Ranking nanobody variants against a thioesterase-like protein

The target is a fluoroacetyl-CoA-specific thioesterase-like domain-containing protein.

Target sequence: MSVRTGLRATVDITVTEDDTAVALGSGDVAVLATPRLLAVMEAATVEAVRGALDASRTTVGTRVQVEHLQATAVGRTVAVTAELTSVDGRLMRFAVVAQDHETRRLVATGEITRVAVDRRRFLARL

Starting nanobody, numbered sequentially rather than by an antibody scheme: EVQVVESGGGLVQPGGSLRLSCAASGFTFSFSNVVIGWYRQAPGNQHERVAIISVNGAAMYPDSVKGRFTISRDNAKNTGYLQMNSLKSEDTAVYYCATIGPDWEKGPQDYWGQGTQVTVSS

Computed backbone of the complex, before any changes:
Amino acid sequence: MSVRTGLRATVDITVTEDDTAVALGSGDVAVLATPRLLAVMEAATVEAVRGALDASRTTVGTRVQVEHLQATAVGRTVAVTAELTSVDGRLMRFAVVAQDHETRRLVATGEITRVAVDRRRFLARL
Amino acid sequence: EVQVVESGGGLVQPGGSLRLSCAASGFTFSFSNVVIGWYRQAPGNQHERVAIISVNGAAMYPDSVKGRFTISRDNAKNTGYLQMNSLKSEDTAVYYCATIGPDWEKGPQDYWGQGTQVTVSS
């Protein structure tokens, strides 16, 4: 198993009341919160590289550029896909896309950068 | 009023290449904030996304076209492009450019062109 471009994963979220901007305090409307969507996007980047790193290593997020383009109502499901598009040493850049699972309308797109780190050393230095 | 116009389609032999253009105008904000997608539809099928490019240039493709298609953008010209190489008969479809910007006030604001026909036949 190795880290290589083209690694990909999809993670779904079905929006609940707890996932809304009003619930998370990131806005005052009951639609999928941008921070929650970002968390799912990061989960997809983690899943995309699962098994490509040895057990002593993990990844941490360092940069996010995301356009949240359409609101998603409670009860809708969003499919979030991440693909590793660039590897530069320990830096890994992922393209991310979110779309409504049923209609396939684009909800969000962007890029997330993660860094591979030694798990124990990273935690010991906090 | 937002207008999206595709061009560059046509008849091509298998293995050939085409470059599609997507000219957009009428946004109330800079085109640099617009996400561009290319979709295709063969008769009897739903639209299939074949490329998407974010505002910062990150691109994603389905496996069916990865390595053969390249999406790009020229923000100074308000234009997106789809370079299609190594074309196959299964790429025959009407190709649509969709542009999506962050204007939520009137609900989802994706704008589609009329499409350009691509036909790959021996």
């Amino acid at each position: 198993m190795s880290v290589r471009t083209g690694l990909r994963a999809t993670v779904d979220i079905t929006v609940t009341e707890d996932d809304t901007a009003v619930a998370l305090g990131s806005g005052d409307v009951a639609v999928l919160a941008t921070p929650r969507l970002l968390a799912v996007m990061e989960a997809a980047t983690v899943e995309a590289v699962r098994g490509a790193l040895d057990a002593s290593r993990t990844t941490v997020g360092t940069r996010v550029q995301v356009e949240h383009l359409q609101a998603t109502a409670v009860g809708r499901t969003v499919a979030v896909t991440a693909e590793l598009t660039s590897v530069d040493g320990r830096l890994m850049r992922f393209a991310v896309v979110a779309q409504d699972h049923e209609t396939r309308r684009l909800v969000a797109t962007g890029e997330i950068t993660r860094v591979a780190v030694d798990r124990r050393r990273f935690l010991a230095r906090l | 009023e937002v207008q999206v116009v595709e061009s560059g389609g046509g008849l091509v032999q298998p293995g050939g290449s085409l470059r599609l253009s997507c000219a957009a105008s009428g946004f109330t904000f800079s085109f640099s904030n617009v996400v561009i997608g290319w979709y295709r539809q063969a008769p009897g099928n739903q639209h299939e996304r074949v490329a998407i490019i974010s505002v910062n240039g990150a691109a994603m493709y389905p496996d069916s076209v990865k390595g053969r298609f390249t999406i790009s953008r020229d923000n100074a010209k308000n234009t997106g492009y789809l370079q299609m190489n190594s074309l196959k008969s299964e790429d025959t479809a009407v190709y649509y450019c969709a542009t999506i910007g962050p204007d939520w006030e009137k609900g989802p604001q994706d704008y589609w062109g009329q499409g350009t026909q691509v036909t790959v036949s021996s």

Every structure and binding outcome here is computed, not measured.

The first candidate changes the binder's Trp104 to Gly and Pro108 to Asp, both in CDR3. Trp104 lies along the target's His68 to Ala71 stretch, hydrogen-bonding to its backbone, while Pro108 rests on target Arg105. Is this a gain, a loss or a wash?

Prediction: A large loss, so the starting design remains the current lead. No reliable complex emerges. Removing a broad ring and a rigid proline while adding a charge may unsettle CDR3, but neither mutation can be blamed alone.

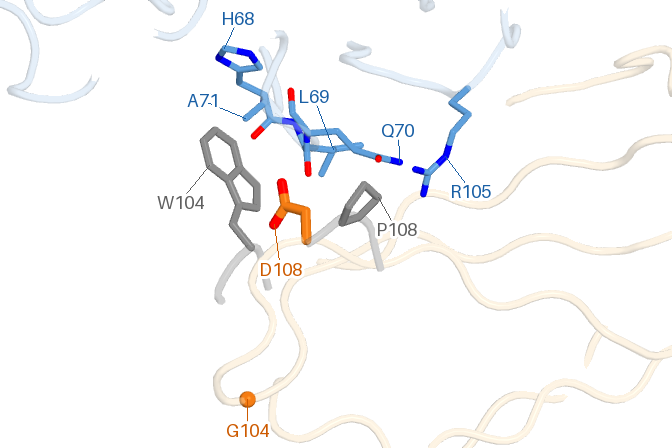
Trp104 to Gly and Pro108 to Asp are overlaid on the earlier pose, with old side chains gray, new ones orange, and target His68, Leu69, Gln70, Ala71 and Arg105 blue. Each close-up shows one of several predicted models, with close polar atoms joined by dashes; the text counts only contacts that most of the models share.

Binder Met60, in CDR2, lies against the target's strand residues Thr81, Ala95, Val96 and Val97. Is there reason to worry about Met60 to Val?

Prediction: Yes, binding is expected to worsen greatly, and Met60 stays. The binder has no dependable placement. Short, branched valine probably cannot reach across the largely nonpolar patch that flexible methionine covers.

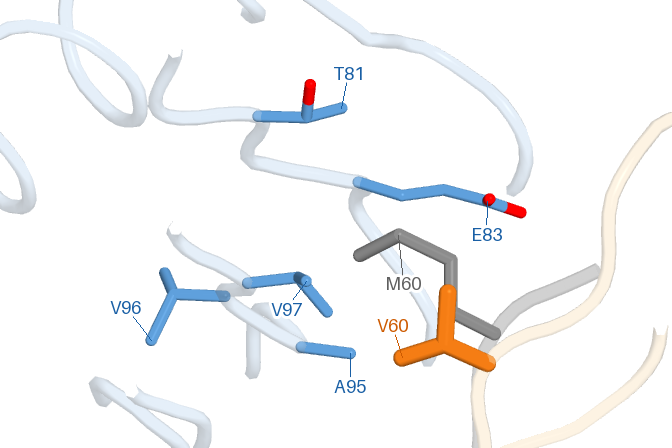
Met60 to Val is shown with target Thr81, Glu83, Ala95, Val96 and Val97.

Binder Ser54, in CDR2, grazes target Glu67, Thr109 and Gly110, and Gly101, in CDR3, grazes target Leu69. What do Ser54 to Tyr and Gly101 to Asp do to the strength of the complex?

Prediction: They weaken the modelled complex severely and are dropped. No convincing arrangement is found. Tyrosine may be too large so near the target's strand, and aspartate may sit poorly beside a leucine.

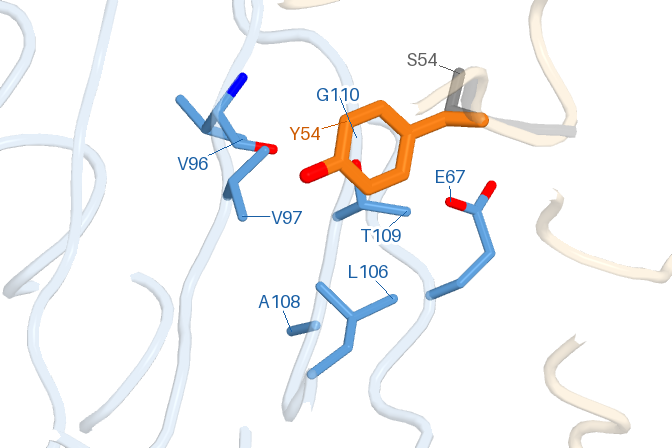
Ser54 to Tyr is overlaid on the earlier pose near target Glu67, Val97, Thr109 and Gly110.

Binder Ile100, in CDR3, touches the target's loop residues Leu69 and Leu106. How does Ile100 to Trp alter recognition?

Prediction: Recognition improves, and this candidate becomes the current lead. Tryptophan meets the same leucines, probably covering them more fully. Elsewhere, binder Val35 trades target Leu106 for Glu67, binder Ser54 settles against target Gly110, and binder Asn56 gains a hydrogen bond to target Glu111. Binder Asp110 loses its salt bridge to target Arg105.

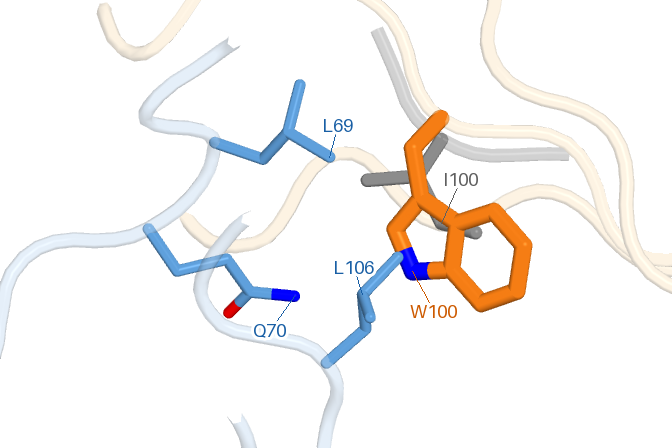
Ile100 to Trp is shown with target Leu69, Gln70 and Leu106.

Binder Tyr61, in CDR2, now only brushes target Arg8 and Glu83, while Asp110, in CDR3, has no regular partner. Do Tyr61 to Phe and Asp110 to Leu weaken or strengthen the grip?

Prediction: The computed grip weakens greatly, so neither is kept. The binding arrangement becomes uncertain. The mutations remove a hydroxyl and a charge, but the sparse contacts do not explain so large an effect.

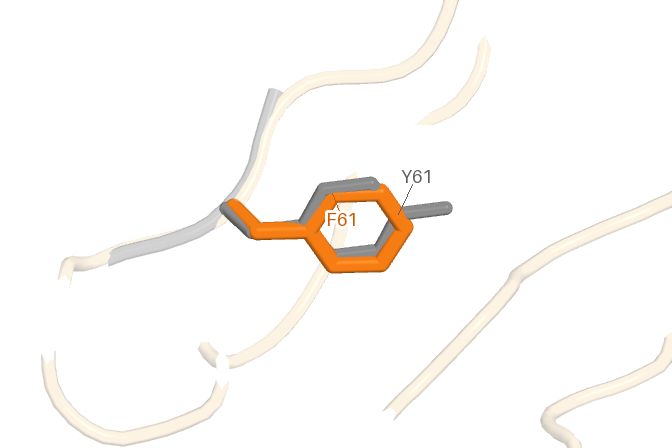
Tyr61 to Phe is overlaid on the earlier pose, with no target residue close enough to draw.

In CDR2, Ser54 sits against target Thr109 and Gly110, and Ala58 against target Ala95 and Glu111. Binder Pro108 skims target Gln70. What are Ser54 to Trp, Ala58 to Leu and Pro108 to Val likely to do to binding?

Prediction: They likely diminish it sharply, and the current lead stands. No trustworthy complex forms. Enlarging two small, closely fitted side chains could hold CDR2 away from the target's strands.

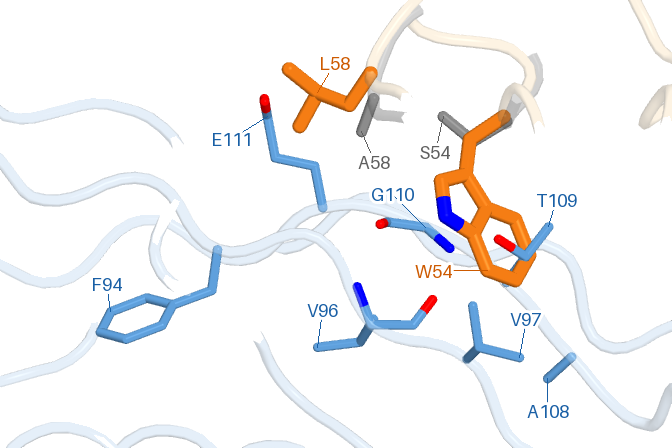
Ser54 to Trp and Ala58 to Leu are overlaid on the earlier pose near target Val96, Val97, Thr109, Gly110 and Glu111.

Binder Thr28, in CDR1, makes no lasting contact, Trp100 covers target Leu69 and Leu106, and binder Pro108 skims target Gln70. Do Thr28 to Ser, Trp100 to Ile and Pro108 to Gly add up to a gain, a loss or a wash?

Prediction: A loss, so none is adopted. Isoleucine still reaches both leucines, and the other two new residues have no stable partners. CDR2 loses contacts with target Ala95, Gly110 and Glu111, consistent with tryptophan helping to seat the wider interface.

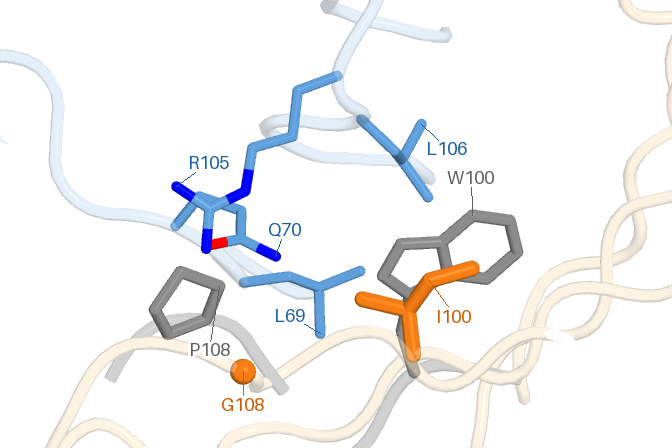
Trp100 to Ile and Pro108 to Gly are shown with target Leu69, Gln70, Arg105 and Leu106.

Binder Val35, in CDR1, touches target Glu67, Leu69 and Thr109. Binder Ser54 meets target Thr109 and Gly110, and binder Trp100 the two leucines. Should Val35 to Ile, Ser54 to Thr and Trp100 to Tyr cause concern?

Prediction: Yes, predicted binding is far worse, and the current lead holds. Tyrosine keeps both leucines, but Ile35 loses target Thr109 and Thr54 only grazes its partners. Packing on target Gln65 and Ala95 is also lost, although the salt bridge to Arg105 returns. Extra methyl groups at 35 and 54 may crowd a close fit.

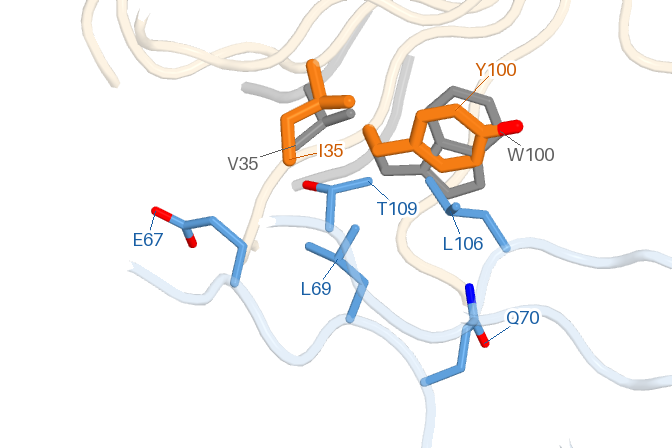
Val35 to Ile and Trp100 to Tyr are shown with target Glu67, Leu69, Gln70, Leu106 and Thr109.

Binder Val55, in CDR2, rests on target Glu67. Binder Trp104 lines target His68 to Ala71 and hydrogen-bonds to the His68 backbone, while binder Asp110 is unpaired. What do Val55 to Trp, Trp104 to Phe and Asp110 to Glu do to the complex's strength?

Prediction: Its expected strength falls steeply, and the candidate is set aside. Its placement is unreliable. Bulk at 55 is a plausible cause, and phenylalanine cannot donate the ring's hydrogen bond, but the effects are inseparable here.

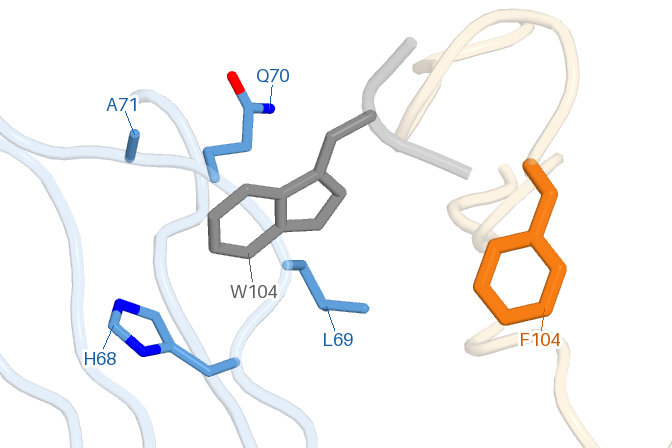
Trp104 to Phe is overlaid on the earlier pose beside target His68, Leu69, Gln70 and Ala71.

In CDR2, Asn56 hydrogen-bonds to target Gln65 and Glu111, and the binder's Ala59 brushes target Thr85 and Ala95. Binder Asp110 remains unpaired. How do Asn56 to Tyr, Ala59 to Val and Asp110 to Arg alter recognition?

Prediction: Recognition worsens greatly, and all three are discarded. No clear binding mode appears. Tyrosine may not fit asparagine's polar niche, and arginine could repel target Arg105.

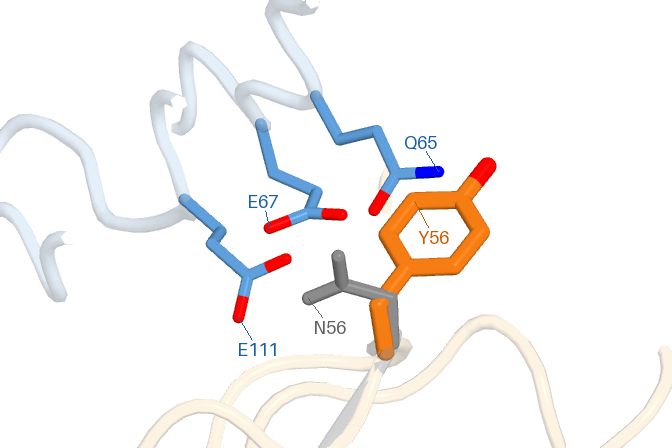
Asn56 to Tyr is shown with target Gln65, Glu67 and Glu111.

Binder Val55 leans on the target's strand at Glu67. Does Val55 to His loosen or tighten the grip?

Prediction: The modelled grip loosens, so valine stays. His55 hydrogen-bonds to target Glu67 through both backbone and side chain, and the salt bridge to target Arg105 returns. However, neighbouring binder residues lose packing on target Gln65, Thr109 and Gly110, and binder Asp63 approaches the like-charged target Glu83. The new bonds apparently fail to repay a poorer overall fit.

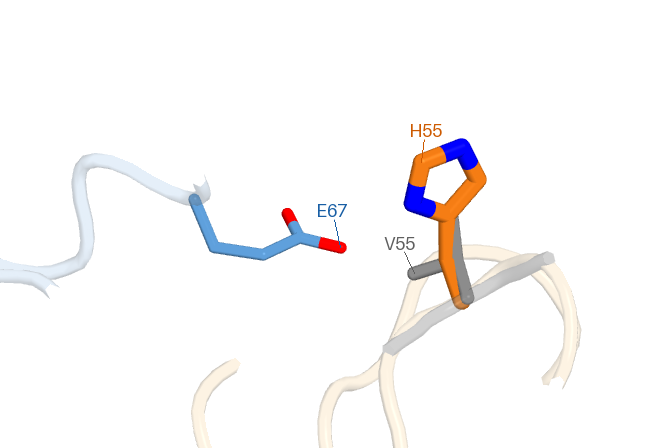
Val55 to His is shown beside target Glu67, with the old binder overlaid on the new pose.

Binder Val55 touches target Glu67, while binder Asn56 bonds to target Gln65 and Glu111. What are Val55 to Tyr and Asn56 to Ser likely to do to binding?

Prediction: They likely diminish it, leaving the current lead in place. Tyr55 keeps target Glu67 and adds a backbone hydrogen bond to it. Ser56 bonds only to target Gln65, and binder Ser54 slips off target Gly110. As with histidine, a ring at 55 may displace its neighbours, though serine's share is unknown.

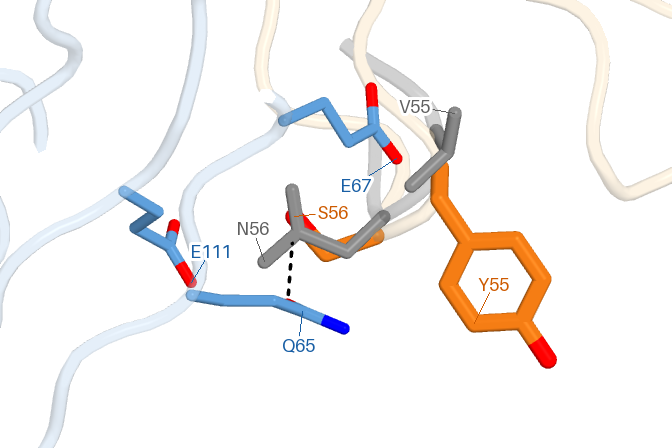
Val55 to Tyr and Asn56 to Ser are shown with target Gln65, Glu67 and Glu111.

Binder Asn56 links target Gln65 and Glu111, and binder Tyr61 lightly touches target Arg8 and Glu83. Are Asn56 to Asp and Tyr61 to Asp a gain, a loss or a wash?

Prediction: A large loss, and neither carries forward. The binder finds no settled position. The new carboxylates may be repelled by target Glu111 and Glu83.

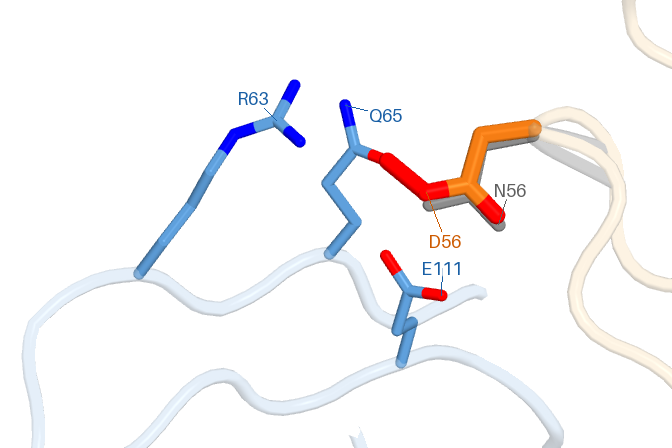
Asn56 to Asp is shown with target Arg63, Gln65 and Glu111.

Binder Pro108 just reaches target Gln70, and binder Asp110 holds no persistent contact. Is there reason to worry about Pro108 to Ala and Asp110 to Glu?

Prediction: No, binding is expected to improve, and both join Trp100 in the current lead. Glu110 forms a salt bridge with target Arg105 and a hydrogen bond to target Gln70, probably because it reaches further than aspartate. Ala108 has no regular partner, though it might help by relaxing the loop.

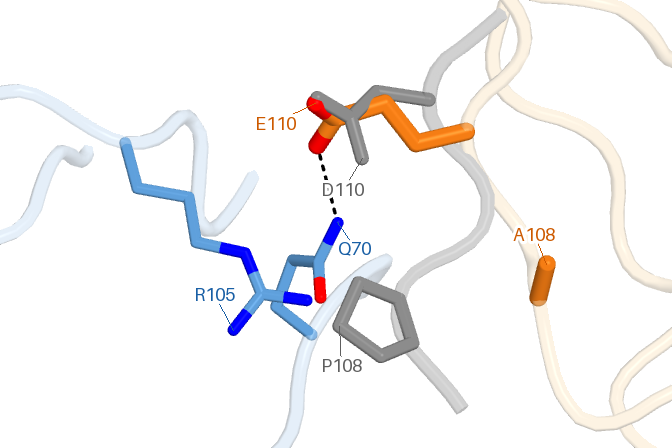
Pro108 to Ala and Asp110 to Glu are shown with target Gln70 and Arg105.

Binder Val35 meets target Glu67, Leu69 and Thr109. Binder Asn56 now bonds only to target Gln65, and binder Tyr61 makes a backbone hydrogen bond to target Arg8. What do Val35 to Ala, Asn56 to Arg and Tyr61 to Glu do to the complex's strength?

Prediction: They greatly weaken the computed complex and are dropped. Ala35 scarcely reaches target Leu69 and Thr109, Arg56 touches target Gln65 without hydrogen-bonding, and Glu61 preserves the backbone bond. Lost packing at 35 and an oversized residue at 56 are plausible causes.

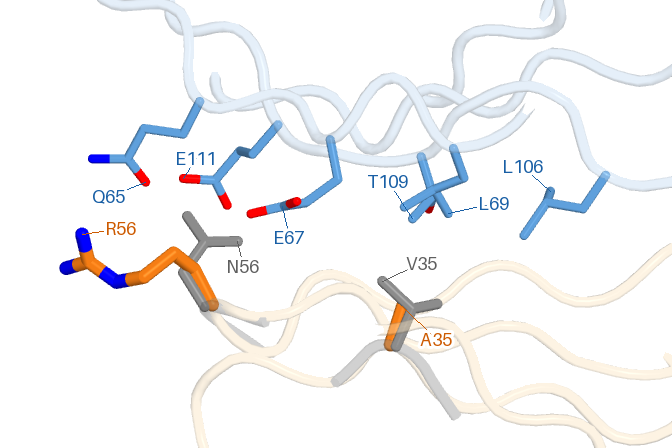
Val35 to Ala and Asn56 to Arg are shown with target Gln65, Glu67, Leu69, Thr109 and Glu111.

Binder Ser54 lies on target Thr109 and Gly110, binder Asn56 bonds to target Gln65, and Gly107, in CDR3, has no stable contact. How do Ser54 to Ala, Asn56 to Ser and Gly107 to Asp alter recognition?

Prediction: Recognition improves, and all three enter the current lead. Ala54 keeps the same partners, Ser56 rests on target Gln65 without the hydrogen bond, and Asp107 stays unengaged. Smaller side chains may let CDR2 sit more comfortably, but the contacts do not explain the gain.

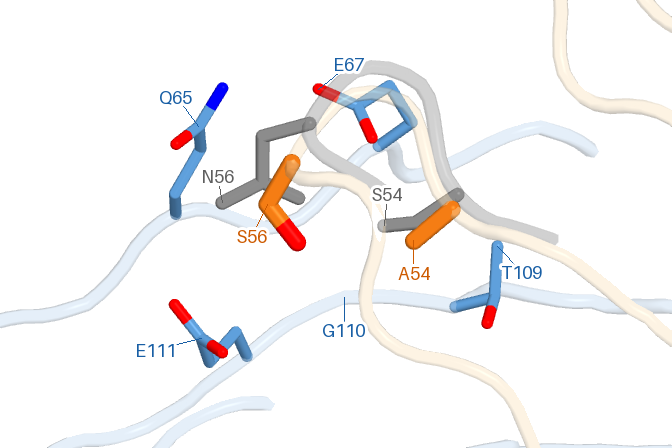
Ser54 to Ala and Asn56 to Ser are shown with target Gln65, Glu67, Thr109, Gly110 and Glu111.

Binder Ala59 brushes target Thr85 and Ala95, while binder Trp104 now lies against target His68, Gln70 and Ala71. Do Ala59 to Thr and Trp104 to Glu weaken or strengthen the grip?

Prediction: Neither, as the predicted grip is essentially unchanged, and the current lead is retained. Thr59 keeps the light contacts, Glu104 makes no lasting ones, and binder Ala108 comes to rest on target Leu69. The ring at 104 seems dispensable in this setting, perhaps because CDR3 adjusts.

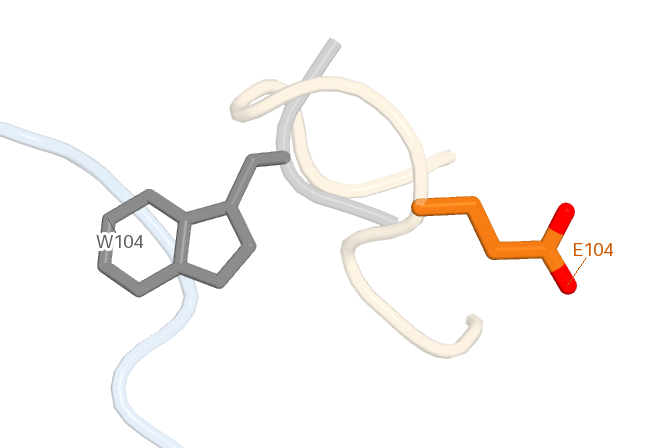
Trp104 to Glu is shown with the old binder overlaid on the new pose and no target residue close enough to draw.

Binder Ala54 touches target Thr109 and Gly110, binder Trp100 covers target Leu69 and Leu106, and Lys106, in CDR3, has no regular partner. What are Ala54 to Ser, Trp100 to Ile and Lys106 to Glu likely to do to binding?

Prediction: They likely diminish it greatly, so none is kept. Ser54 holds its contacts and Glu106 gains none, but Ile100 loses target Leu69. Binder Pro102 and Asp103 engage that loop instead, and binder Ile52 leaves target Thr109. Without tryptophan, CDR3 may rearrange unfavorably, though the other mutations could contribute.

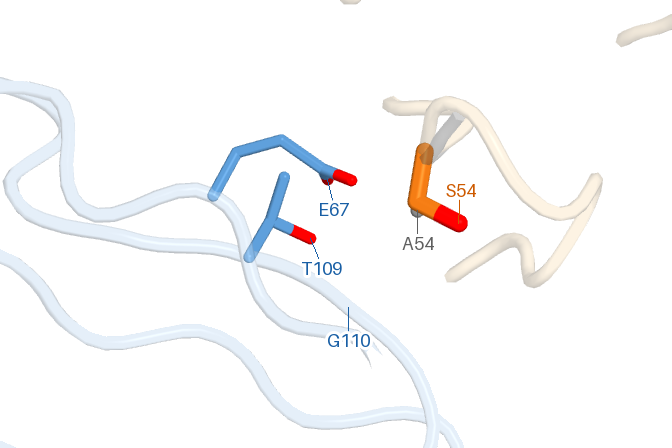
Ala54 to Ser is shown with target Glu67, Thr109 and Gly110.

The best design carries Ser54 to Ala, Asn56 to Ser, Ile100 to Trp, Gly107 to Asp, Pro108 to Ala and Asp110 to Glu. It ranks far above the start, with a confidently predicted interface.

Best sequence: EVQVVESGGGLVQPGGSLRLSCAASGFTFSFSNVVIGWYRQAPGNQHERVAIIAVSGAAMYPDSVKGRFTISRDNAKNTGYLQMNSLKSEDTAVYYCATWGPDWEKDAQEYWGQGTQVTVSS

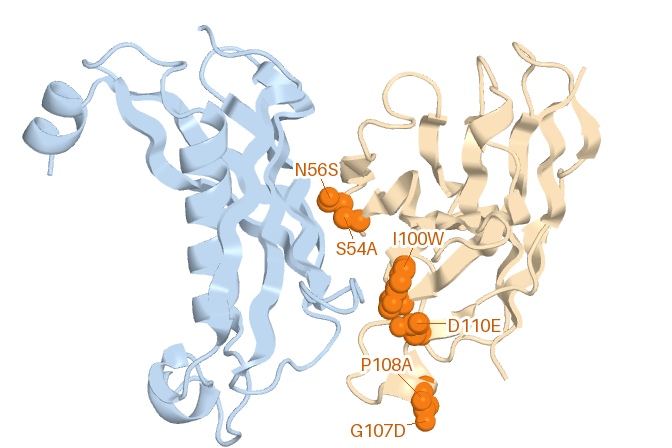
The whole final complex shows the target in pale blue, the binder in pale orange and side chains that differ from the start as orange spheres.

Against this target's strands, the predictions favor a close fit: a long, flexible Met60 over target Ala95 to Val97, valines at binder positions 35 and 55, and small residues at 54, 56 and 58. The binder's framework adds polar contacts, pairing its Arg49, Asp63 and Lys66 with target Gln99, Arg8 and Glu83, respectively.

Against the target's loops, they favor a broad Trp100 across target Leu69 and Leu106, and an acidic Glu110 long enough to reach target Arg105. Binder Trp104 adds contacts but appears replaceable in the best design.

The predictions disfavor shortening Met60 to valine, placing rings at 54 to 56, resizing Val35, charging position 56 and removing the acid at 110. Single mutations support the preferences at 55, 60 and 100; the others are inferred from mutations made together.